A lysine on one of the target's helices supplies the only positively charged side chain in a site that also offers a proline, an isoleucine and a second, largely polar helix. The target is a DUF2795 domain-containing protein from the Terrabacteria group, possibly one domain of it, and the binder is a nanobody. All structures and binding effects here came from computation, with nothing measured at the bench.

Target sequence: MAGTDASRPDPPTRGPTVAINPIELQKHLSGLDYPASKDAIVKKAEESGADSDTLDALQGIADKEYDAPTAINAAVSDAS

Starting nanobody: QVQLQESGGGLVQAGGSLRLSCAASRSIEGNYMMNWYRQPPGMQRELVATIFSDGDISYADSVKGRFTISRDRARNTVYLQMNSLKPEDTGVYYCNALVFDRGFFDADDYWGQGTQVTVSS

Structure prediction before any mutation:
């Protein structure tokens, strides 16, 4: 949505306004070998049929190698 | 707070089998993942198998068809049955639990101390 009303920035919040379930996100990454690159993570999620909100969240993570599932969830939280 | 204790590691010939156990100090409720990792000598820790709170299961490609993860809810224990073991499976195997808060990606992260698996040719 074009943001024509930016009278103040939203305050920082714990938890996304997008209802991404961390367990469901991890299920889309089932079978992923770790360590995994960002590209491998996004590709696995695409192949498993993750919705656009999940894919957008994953595409926003830092472009680095991830060594555990918890690192991916932390990266999604950090990017939001 | 959850404490995890692995057991069942040891020395085994290639082609052999081992069953690892991961006992939790109490039942884990809600949304969680129970993971088995392994750390080969001189290498990074890698995910091997996962069982989700709803019973779904996932494996690394390198162990599919050889390893089976299972859960005994009454004993608060997760198992890793390892068949057709190869020297490449050698490493320290760690049990891990990720327990999630509803609506957030933050997780409580619990690790066991590890159990050594050595597969000789």
């Amino acid at each position: 949505m074009a943001g024509t009303d930016a009278s103040r920035p939203d305050p920082p919040t714990r938890g996304p306004t997008v209802a991404i379930n961390p367990i469901e996100l991890q299920k889309h990454l089932s079978g992923l070998d770790y360590p995994a690159s960002k590209d491998a993570i996004v590709k696995k999620a695409e192949e498993s049929g993750a919705d656009s909100d999940t894919l957008d969240a994953l595409q926003g993570i830092a472009d680095k190698e991830y060594d555990a599932p918890t690192a991916i969830n932390a990266a999604v939280s950090d990017a939001s | 707070q959850v404490q995890l204790q692995e057991s069942g590691g040891g020395l085994v010939q290639a082609g052999g089998s081992l069953r690892l156990s991961c006992a939790a100090s109490r039942s884990i409720e809600g949304n969680y993942m129970m993971n088995w990792y392994r750390q080969p000598p001189g290498m990074q820790r890698e995910l091997v198998a996962t069982i989700f709170s709803d019973g779904d299961i996932s494996y690394a490609d390198s162990v599919k068809g050889r390893f089976t993860i299972s859960r005994d809810r009454a004993r608060n224990t997760v198992y890793l049955q390892m068949n057709s073991l190869k020297p490449e499976d050698t490493g320290v195997y760690y049990c891990n639990a990720l327990v999630f808060d509803r609506g957030f990606f933050d997780a409580d992260d619990y690790w066991g101390q590890g159990t050594q698996v050595t597969v000789s040719s």

Numbering runs sequentially along each chain, without an antibody scheme. Edited residues always belong to the nanobody, and the parent is the best design so far. Initially, CDR2 residues Asp54 and Asp56 formed salt bridges with target Lys27, while CDR3 residues Phe100 and Phe105 lay against target Pro22.

The first trial, Phe52→Leu with Phe104→Tyr, ranked lower. Phe52 had rested on target Ile23 and Lys27, whereas Phe104 only grazed target Pro22. The variant could not be placed reliably, perhaps because leucine covers less surface than a ring.

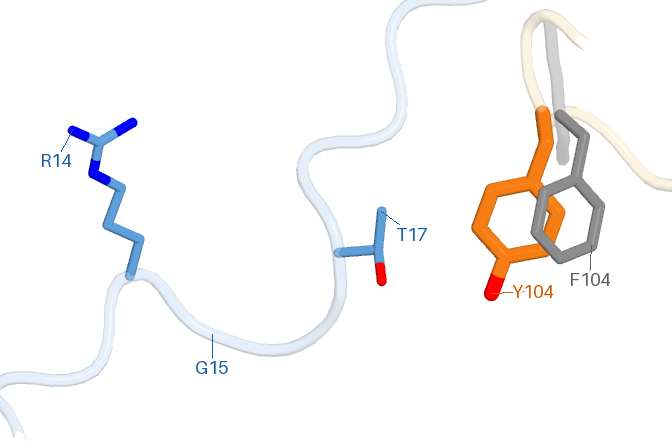
Phe104→Tyr near target Arg14, Gly15 and Thr17, with the old side chain gray, the new one orange and target residues blue. Here and below, any dashes link polar atoms that lie close in one sampled model; the text follows the consensus of the predictions, so the two can differ.

Tyr32→His, Asp54→Glu, Asp56→Glu and Ser58→Lys were together predicted to impair binding. No dependable pose emerged. Glutamate keeps the charge that suits target Lys27, but its extra length may have misplaced the salt bridges. Positions 32 and 58 had made only marginal contact.

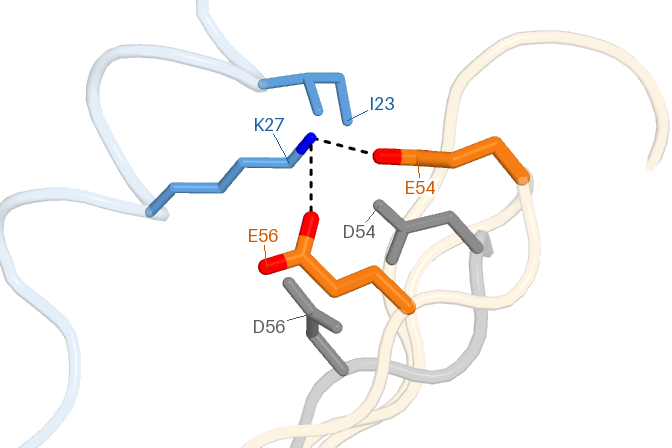
Asp54→Glu and Asp56→Glu beside target Ile23 and Lys27.

With Asn31→Ser, Phe52→Ser and Phe105→Leu, predicted binding was reduced and the pose became uncertain. All three side chains shrank, plausibly uncovering target Ile23, where Asn31 and Phe52 had sat, and the patch around target Pro22.

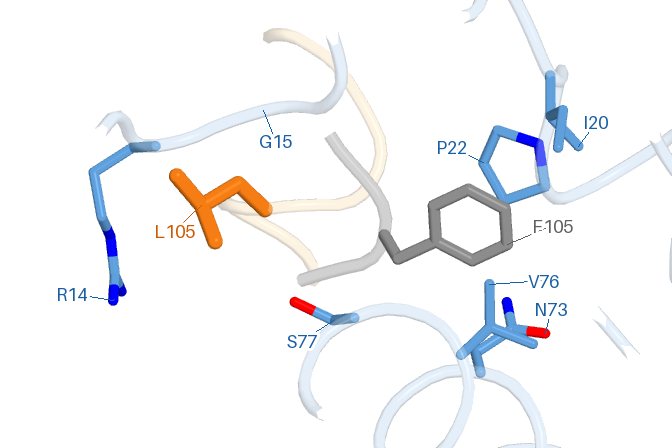
Phe105→Leu, overlaid on the parent's pose, near target Ile20, Pro22 and Val76.

Phe104→Ser with Phe105→Leu left predicted binding essentially unchanged and was not kept. Leu105 still met target Pro22, Asn73, Val76 and Ser77, though it lost Ile20 and Leu25. Ser104 remained peripheral. Apparently neither ring was essential.

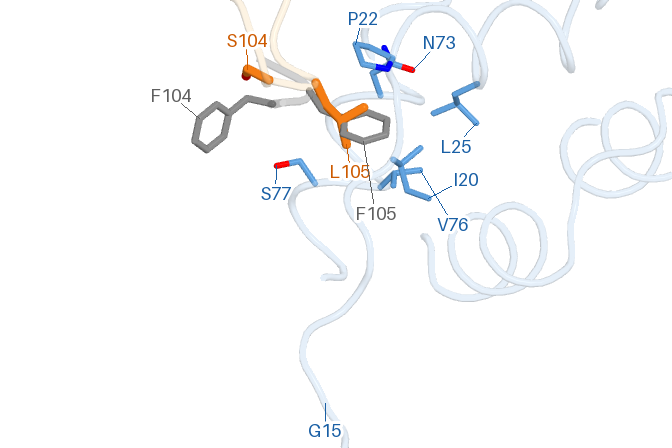
Phe105→Leu and Phe104→Ser near target Ile20, Pro22, Leu25 and Val76.

Phe104→Ser, Phe105→Leu and Asp106→Tyr ranked higher and became the parent. Asp106 had lacked a stable contact, but tyrosine lay against target Ala74 and Ser77 and hydrogen-bonded to Asp78. Leu105 also reached target Ile20. Since the other two edits alone were neutral, the gain points to Tyr106, whose ring can cover small residues while its hydroxyl offers a hydrogen bond.

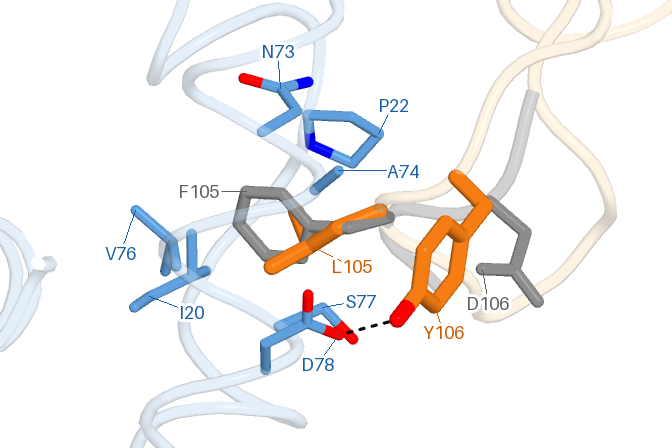
Phe105→Leu and Asp106→Tyr with target Pro22, Ala74, Ser77 and Asp78.

Phe52→Tyr, Asp54→Asn and Phe100→Tyr ranked far lower, with no trustworthy pose. Asparagine removed a like charge near target Glu24 but also gave up the charge pairing with Lys27. Tyr100 added a hydroxyl where phenylalanine had fitted against target Pro22, Ile23 and Asn73. The edits' effects could not be separated.

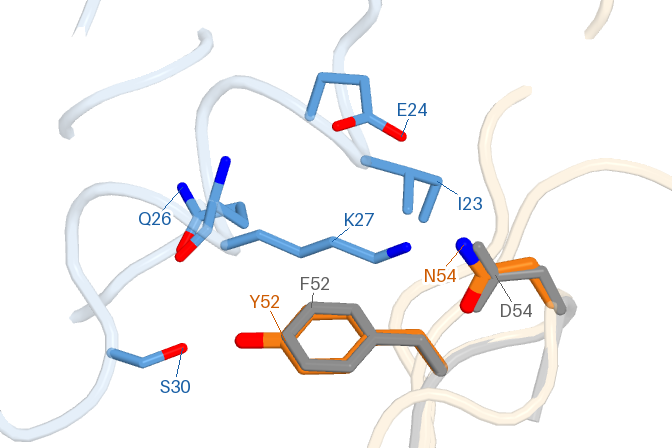
Phe52→Tyr and Asp54→Asn, overlaid on the parent's pose, near target Ile23, Glu24 and Lys27.

Asn31→Asp, Ile57→Thr, Leu98→Ala and Val99→Ile were predicted to improve binding, and all were carried forward. Asp31 stayed on target Ile23, and positions 57 and 99 had no lasting contact. Ala98 largely withdrew from target Thr70, which gained packing from the nanobody's Ala107 and a hydrogen bond from its Asp109. The smaller side chain may have let CDR3 settle closer.

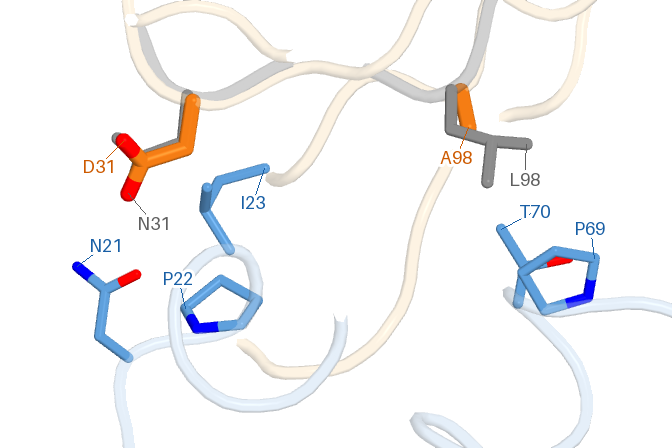
Asn31→Asp and Leu98→Ala near target Pro22, Ile23 and Thr70.

Predicted binding improved with Phe52→Tyr and Ser58→Arg, giving a new parent. Tyr52 kept the ring's contacts with target Ile23, Gln26 and Lys27. The longer Arg58 lay against target Ser30, which serine had only brushed, and nanobody Asp31 gained target Pro22. Tyr52 was thus acceptable here, suggesting that its companions caused the earlier drop.

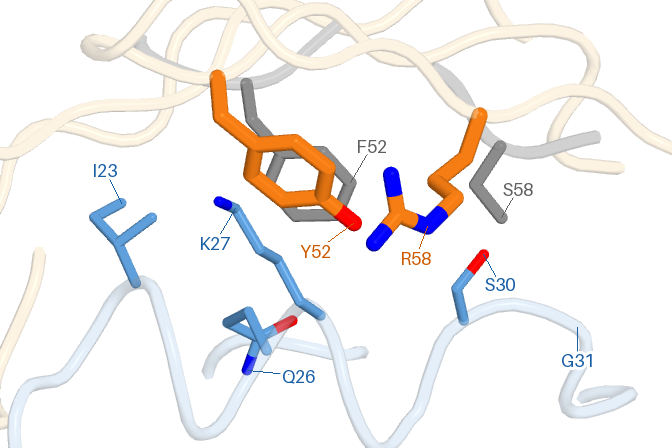
Phe52→Tyr and Ser58→Arg with target Ile23, Gln26, Lys27 and Ser30.

Phe100→Asn, Ser104→Ala, Leu105→Trp and Tyr106→Leu sharply reduced predicted binding. The pose was unresolved. Asparagine offers little nonpolar surface to target Pro22 and Ile23, tryptophan may have crowded the leucine's site, and Leu106 could not hydrogen-bond to target Asp78 through its side chain.

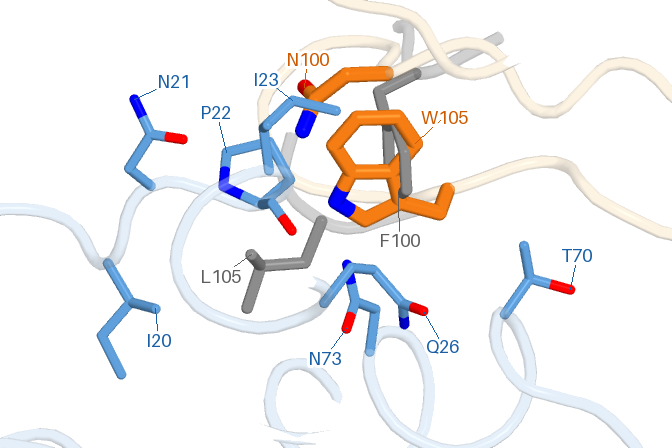
Leu105→Trp and Phe100→Asn, overlaid on the parent's pose, near target Ile20, Pro22 and Asn73.

Asp31→Glu, Asp56→Ser, Phe100→Met and Tyr106→Trp ranked much lower and gave no credible placement. Serine removed an acidic partner of target Lys27, and flexible methionine replaced the ring on target Pro22 and Ile23. Either could have contributed, as could the larger residues at 31 and 106.

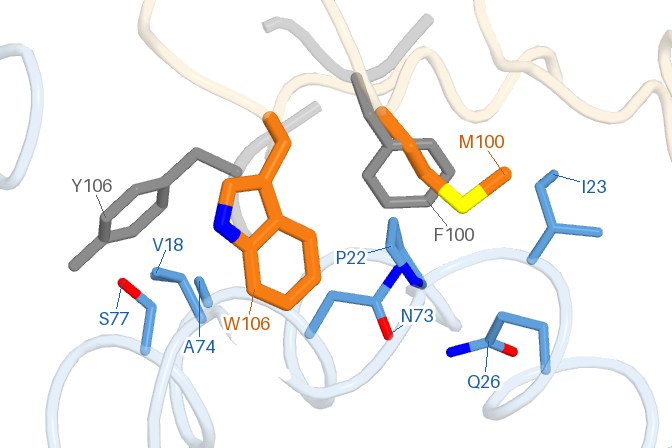
Tyr106→Trp and Phe100→Met near target Pro22, Ile23, Ala74 and Ser77.

Tyr52→Ser, Phe100→Ile and Leu105→Val were predicted to impair binding severely. Each shortened a side chain touching target Pro22 or Ile23, and the pose was left in doubt. Isoleucine and valine are hydrophobic, so reach and shape may matter too.

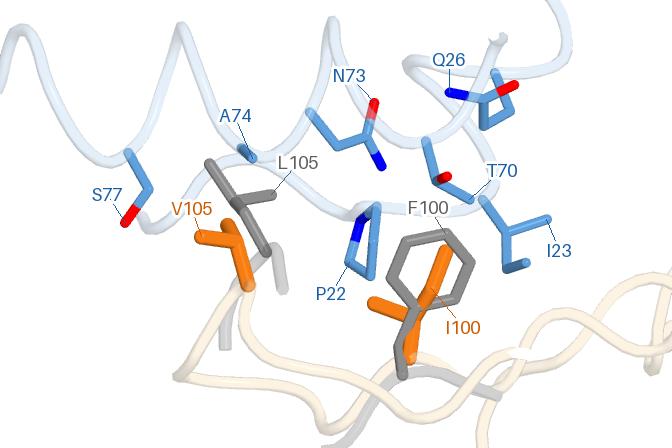
Leu105→Val and Phe100→Ile, overlaid on the parent's pose, near target Pro22, Ile23 and Asn73.

Tyr52→Glu, Arg58→Leu, Phe100→Tyr and Tyr106→Arg ranked lower. Glu52 and Arg106 formed salt bridges with target Lys27 and Asp78 respectively, but lost the packing both tyrosines had provided. Tyr100 hydrogen-bonded to target Asn73 while leaving Ile23, and Leu58 moved from target Ser30 to Tyr34. The new polar bonds apparently did not repay the lost packing.

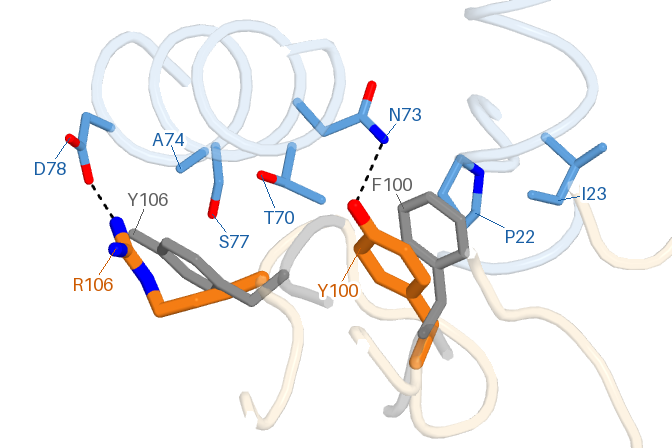
Phe100→Tyr and Tyr106→Arg with target Pro22, Asn73 and Asp78.

After Asp56→Gln, Phe100→Ile and Leu105→Glu, predicted binding fell steeply and no pose was convincing. The edits took a charge away from target Lys27 and a ring from Pro22, and put a carboxylate where leucine had met target Ile20 and Val76, probably a costly place to bury one.

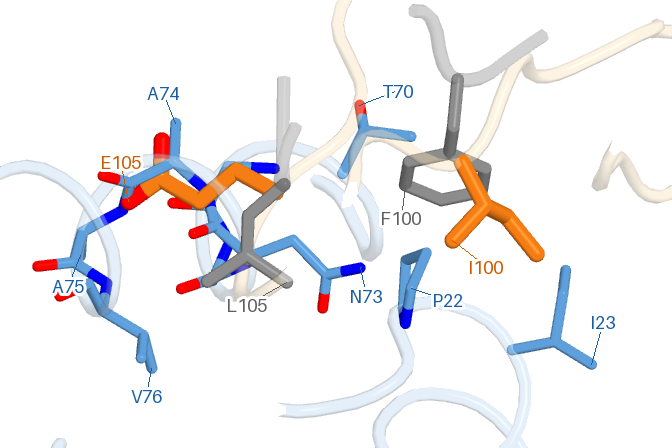
Leu105→Glu and Phe100→Ile, overlaid on the parent's pose, near target Pro22, Asn73 and Val76.

Tyr52→Ser, Arg58→His and Tyr106→Phe ranked far lower, without a reliable pose. Serine could hardly replace the ring across target Ile23, Gln26 and Lys27. Histidine had less reach toward target Ser30, and phenylalanine lacked a hydroxyl for target Asp78.

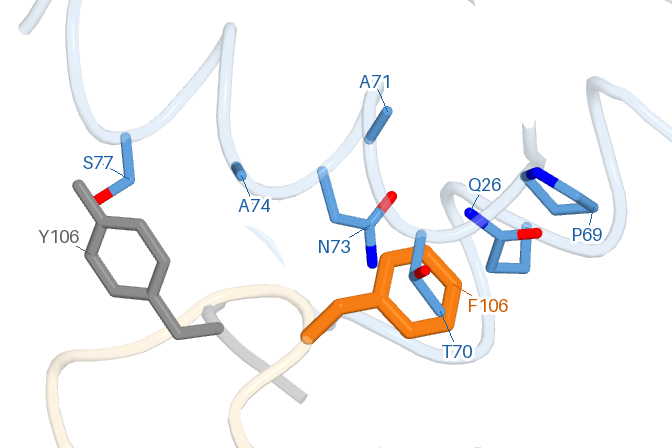
Tyr106→Phe, overlaid on the parent's pose, near target Asn73, Ala74 and Ser77.

Tyr32→Phe, Phe100→Trp, Tyr106→Phe and Ala107→Leu greatly reduced predicted binding. Phe106 stayed on target Ala74 and Ser77 but lost the bond to Asp78, while position 32 remained marginal. Trp100 gained target Asn21 and left Ile23 and Asn73, both now touched by Leu107. Nanobody Leu105 also lost target Asn73, so the added bulk seems to have displaced existing packing.

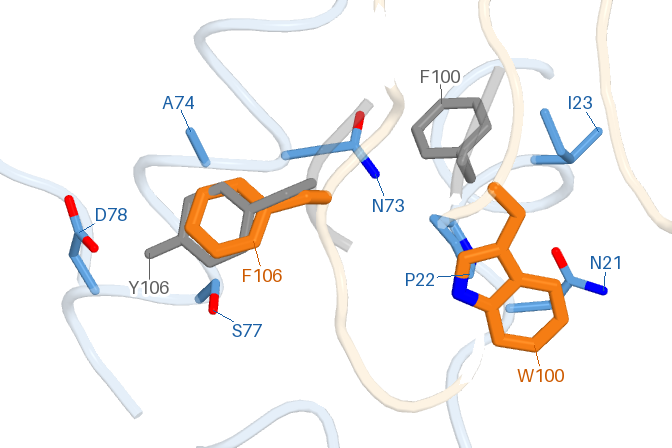
Phe100→Trp and Tyr106→Phe with target Asn21, Pro22, Ala74 and Asp78.

Leu105→Tyr, Tyr106→Trp and Asp109→Leu were predicted to impair binding heavily, and the variant's position was uncertain. Leucine at 109 removed a side chain able to hydrogen-bond to target Thr70, and the enlarged neighbours may have fitted poorly along that helix.

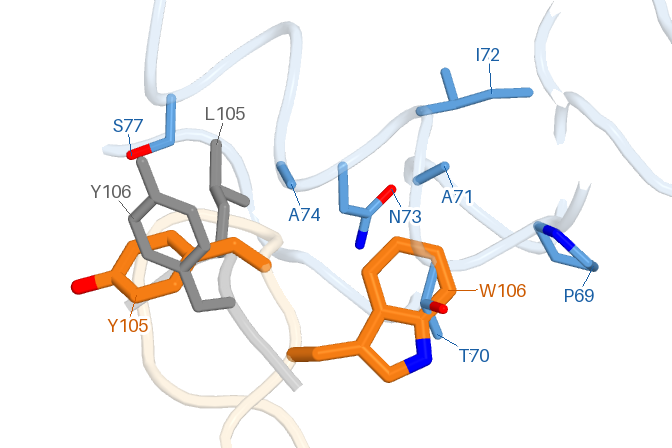
Leu105→Tyr and Tyr106→Trp, overlaid on the parent's pose, near target Thr70, Asn73 and Ser77.

Asp31→Phe, Ser53→Glu, Leu105→Asp and Tyr106→Arg ranked much lower. With no firm pose, the cause was unclear. Charged residues replaced the two that had covered target Ala74, Val76 and Ser77, while the other edits added bulk near target Ile23.

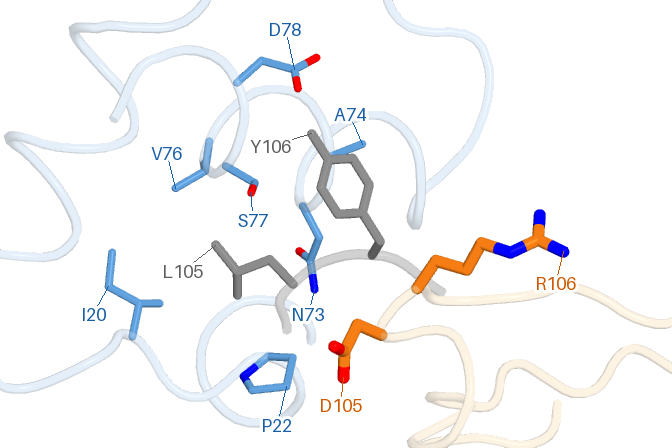
Leu105→Asp and Tyr106→Arg, overlaid on the parent's pose, near target Ile20, Val76 and Asp78.

Ser53→Ala, Arg58→His and Tyr106→Ala brought a large drop in predicted binding and no dependable pose. Ser53 had scarcely met target Ile23, so the likelier costs were the shorter reach toward target Ser30 and the loss of tyrosine's ring and hydroxyl.

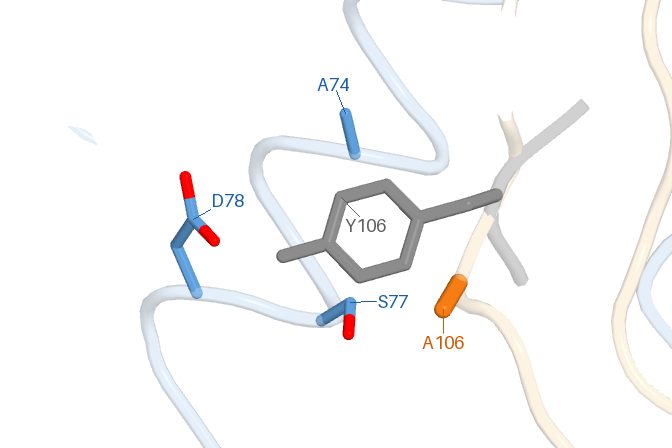
Tyr106→Ala beside target Ala74, Ser77 and Asp78.

The best design was the parent established by Phe52→Tyr and Ser58→Arg. It also carried Asn31→Asp, Ile57→Thr, Leu98→Ala, Val99→Ile, Phe104→Ser, Phe105→Leu and Asp106→Tyr. It ranked far higher than the start and had a confidently modelled interface.

Final nanobody: QVQLQESGGGLVQAGGSLRLSCAASRSIEGDYMMNWYRQPPGMQRELVATIYSDGDTRYADSVKGRFTISRDRARNTVYLQMNSLKPEDTGVYYCNAAIFDRGSLYADDYWGQGTQVTVSS

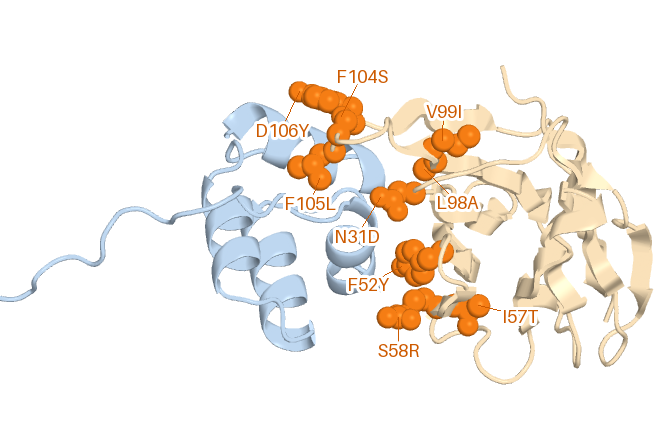
The final complex, with the target pale blue, the nanobody pale orange and side chains changed from the start shown as orange spheres.

The predictions favor hydrophobic cover over target Pro22 and Ile23, with phenylalanine at nanobody position 100, an aromatic ring at 52, and leucine or phenylalanine at 105 extending to target Val76. Around this core they favor aspartates at 54 and 56 for target Lys27, and tyrosine at 106 to cover target Ala74 and Ser77 and bond to Asp78. Small residues at 98 and 107 with Asp109 suited target Thr70, and Arg58 extended the contact to target Ser30.

The predictions disfavor shrinking position 52, placing charge at 105, enlarging the CDR3 contact residues, and trading ring packing for salt bridges. Because edits came in groups, most of these preferences are inferences, and Tyr106 has the most direct support.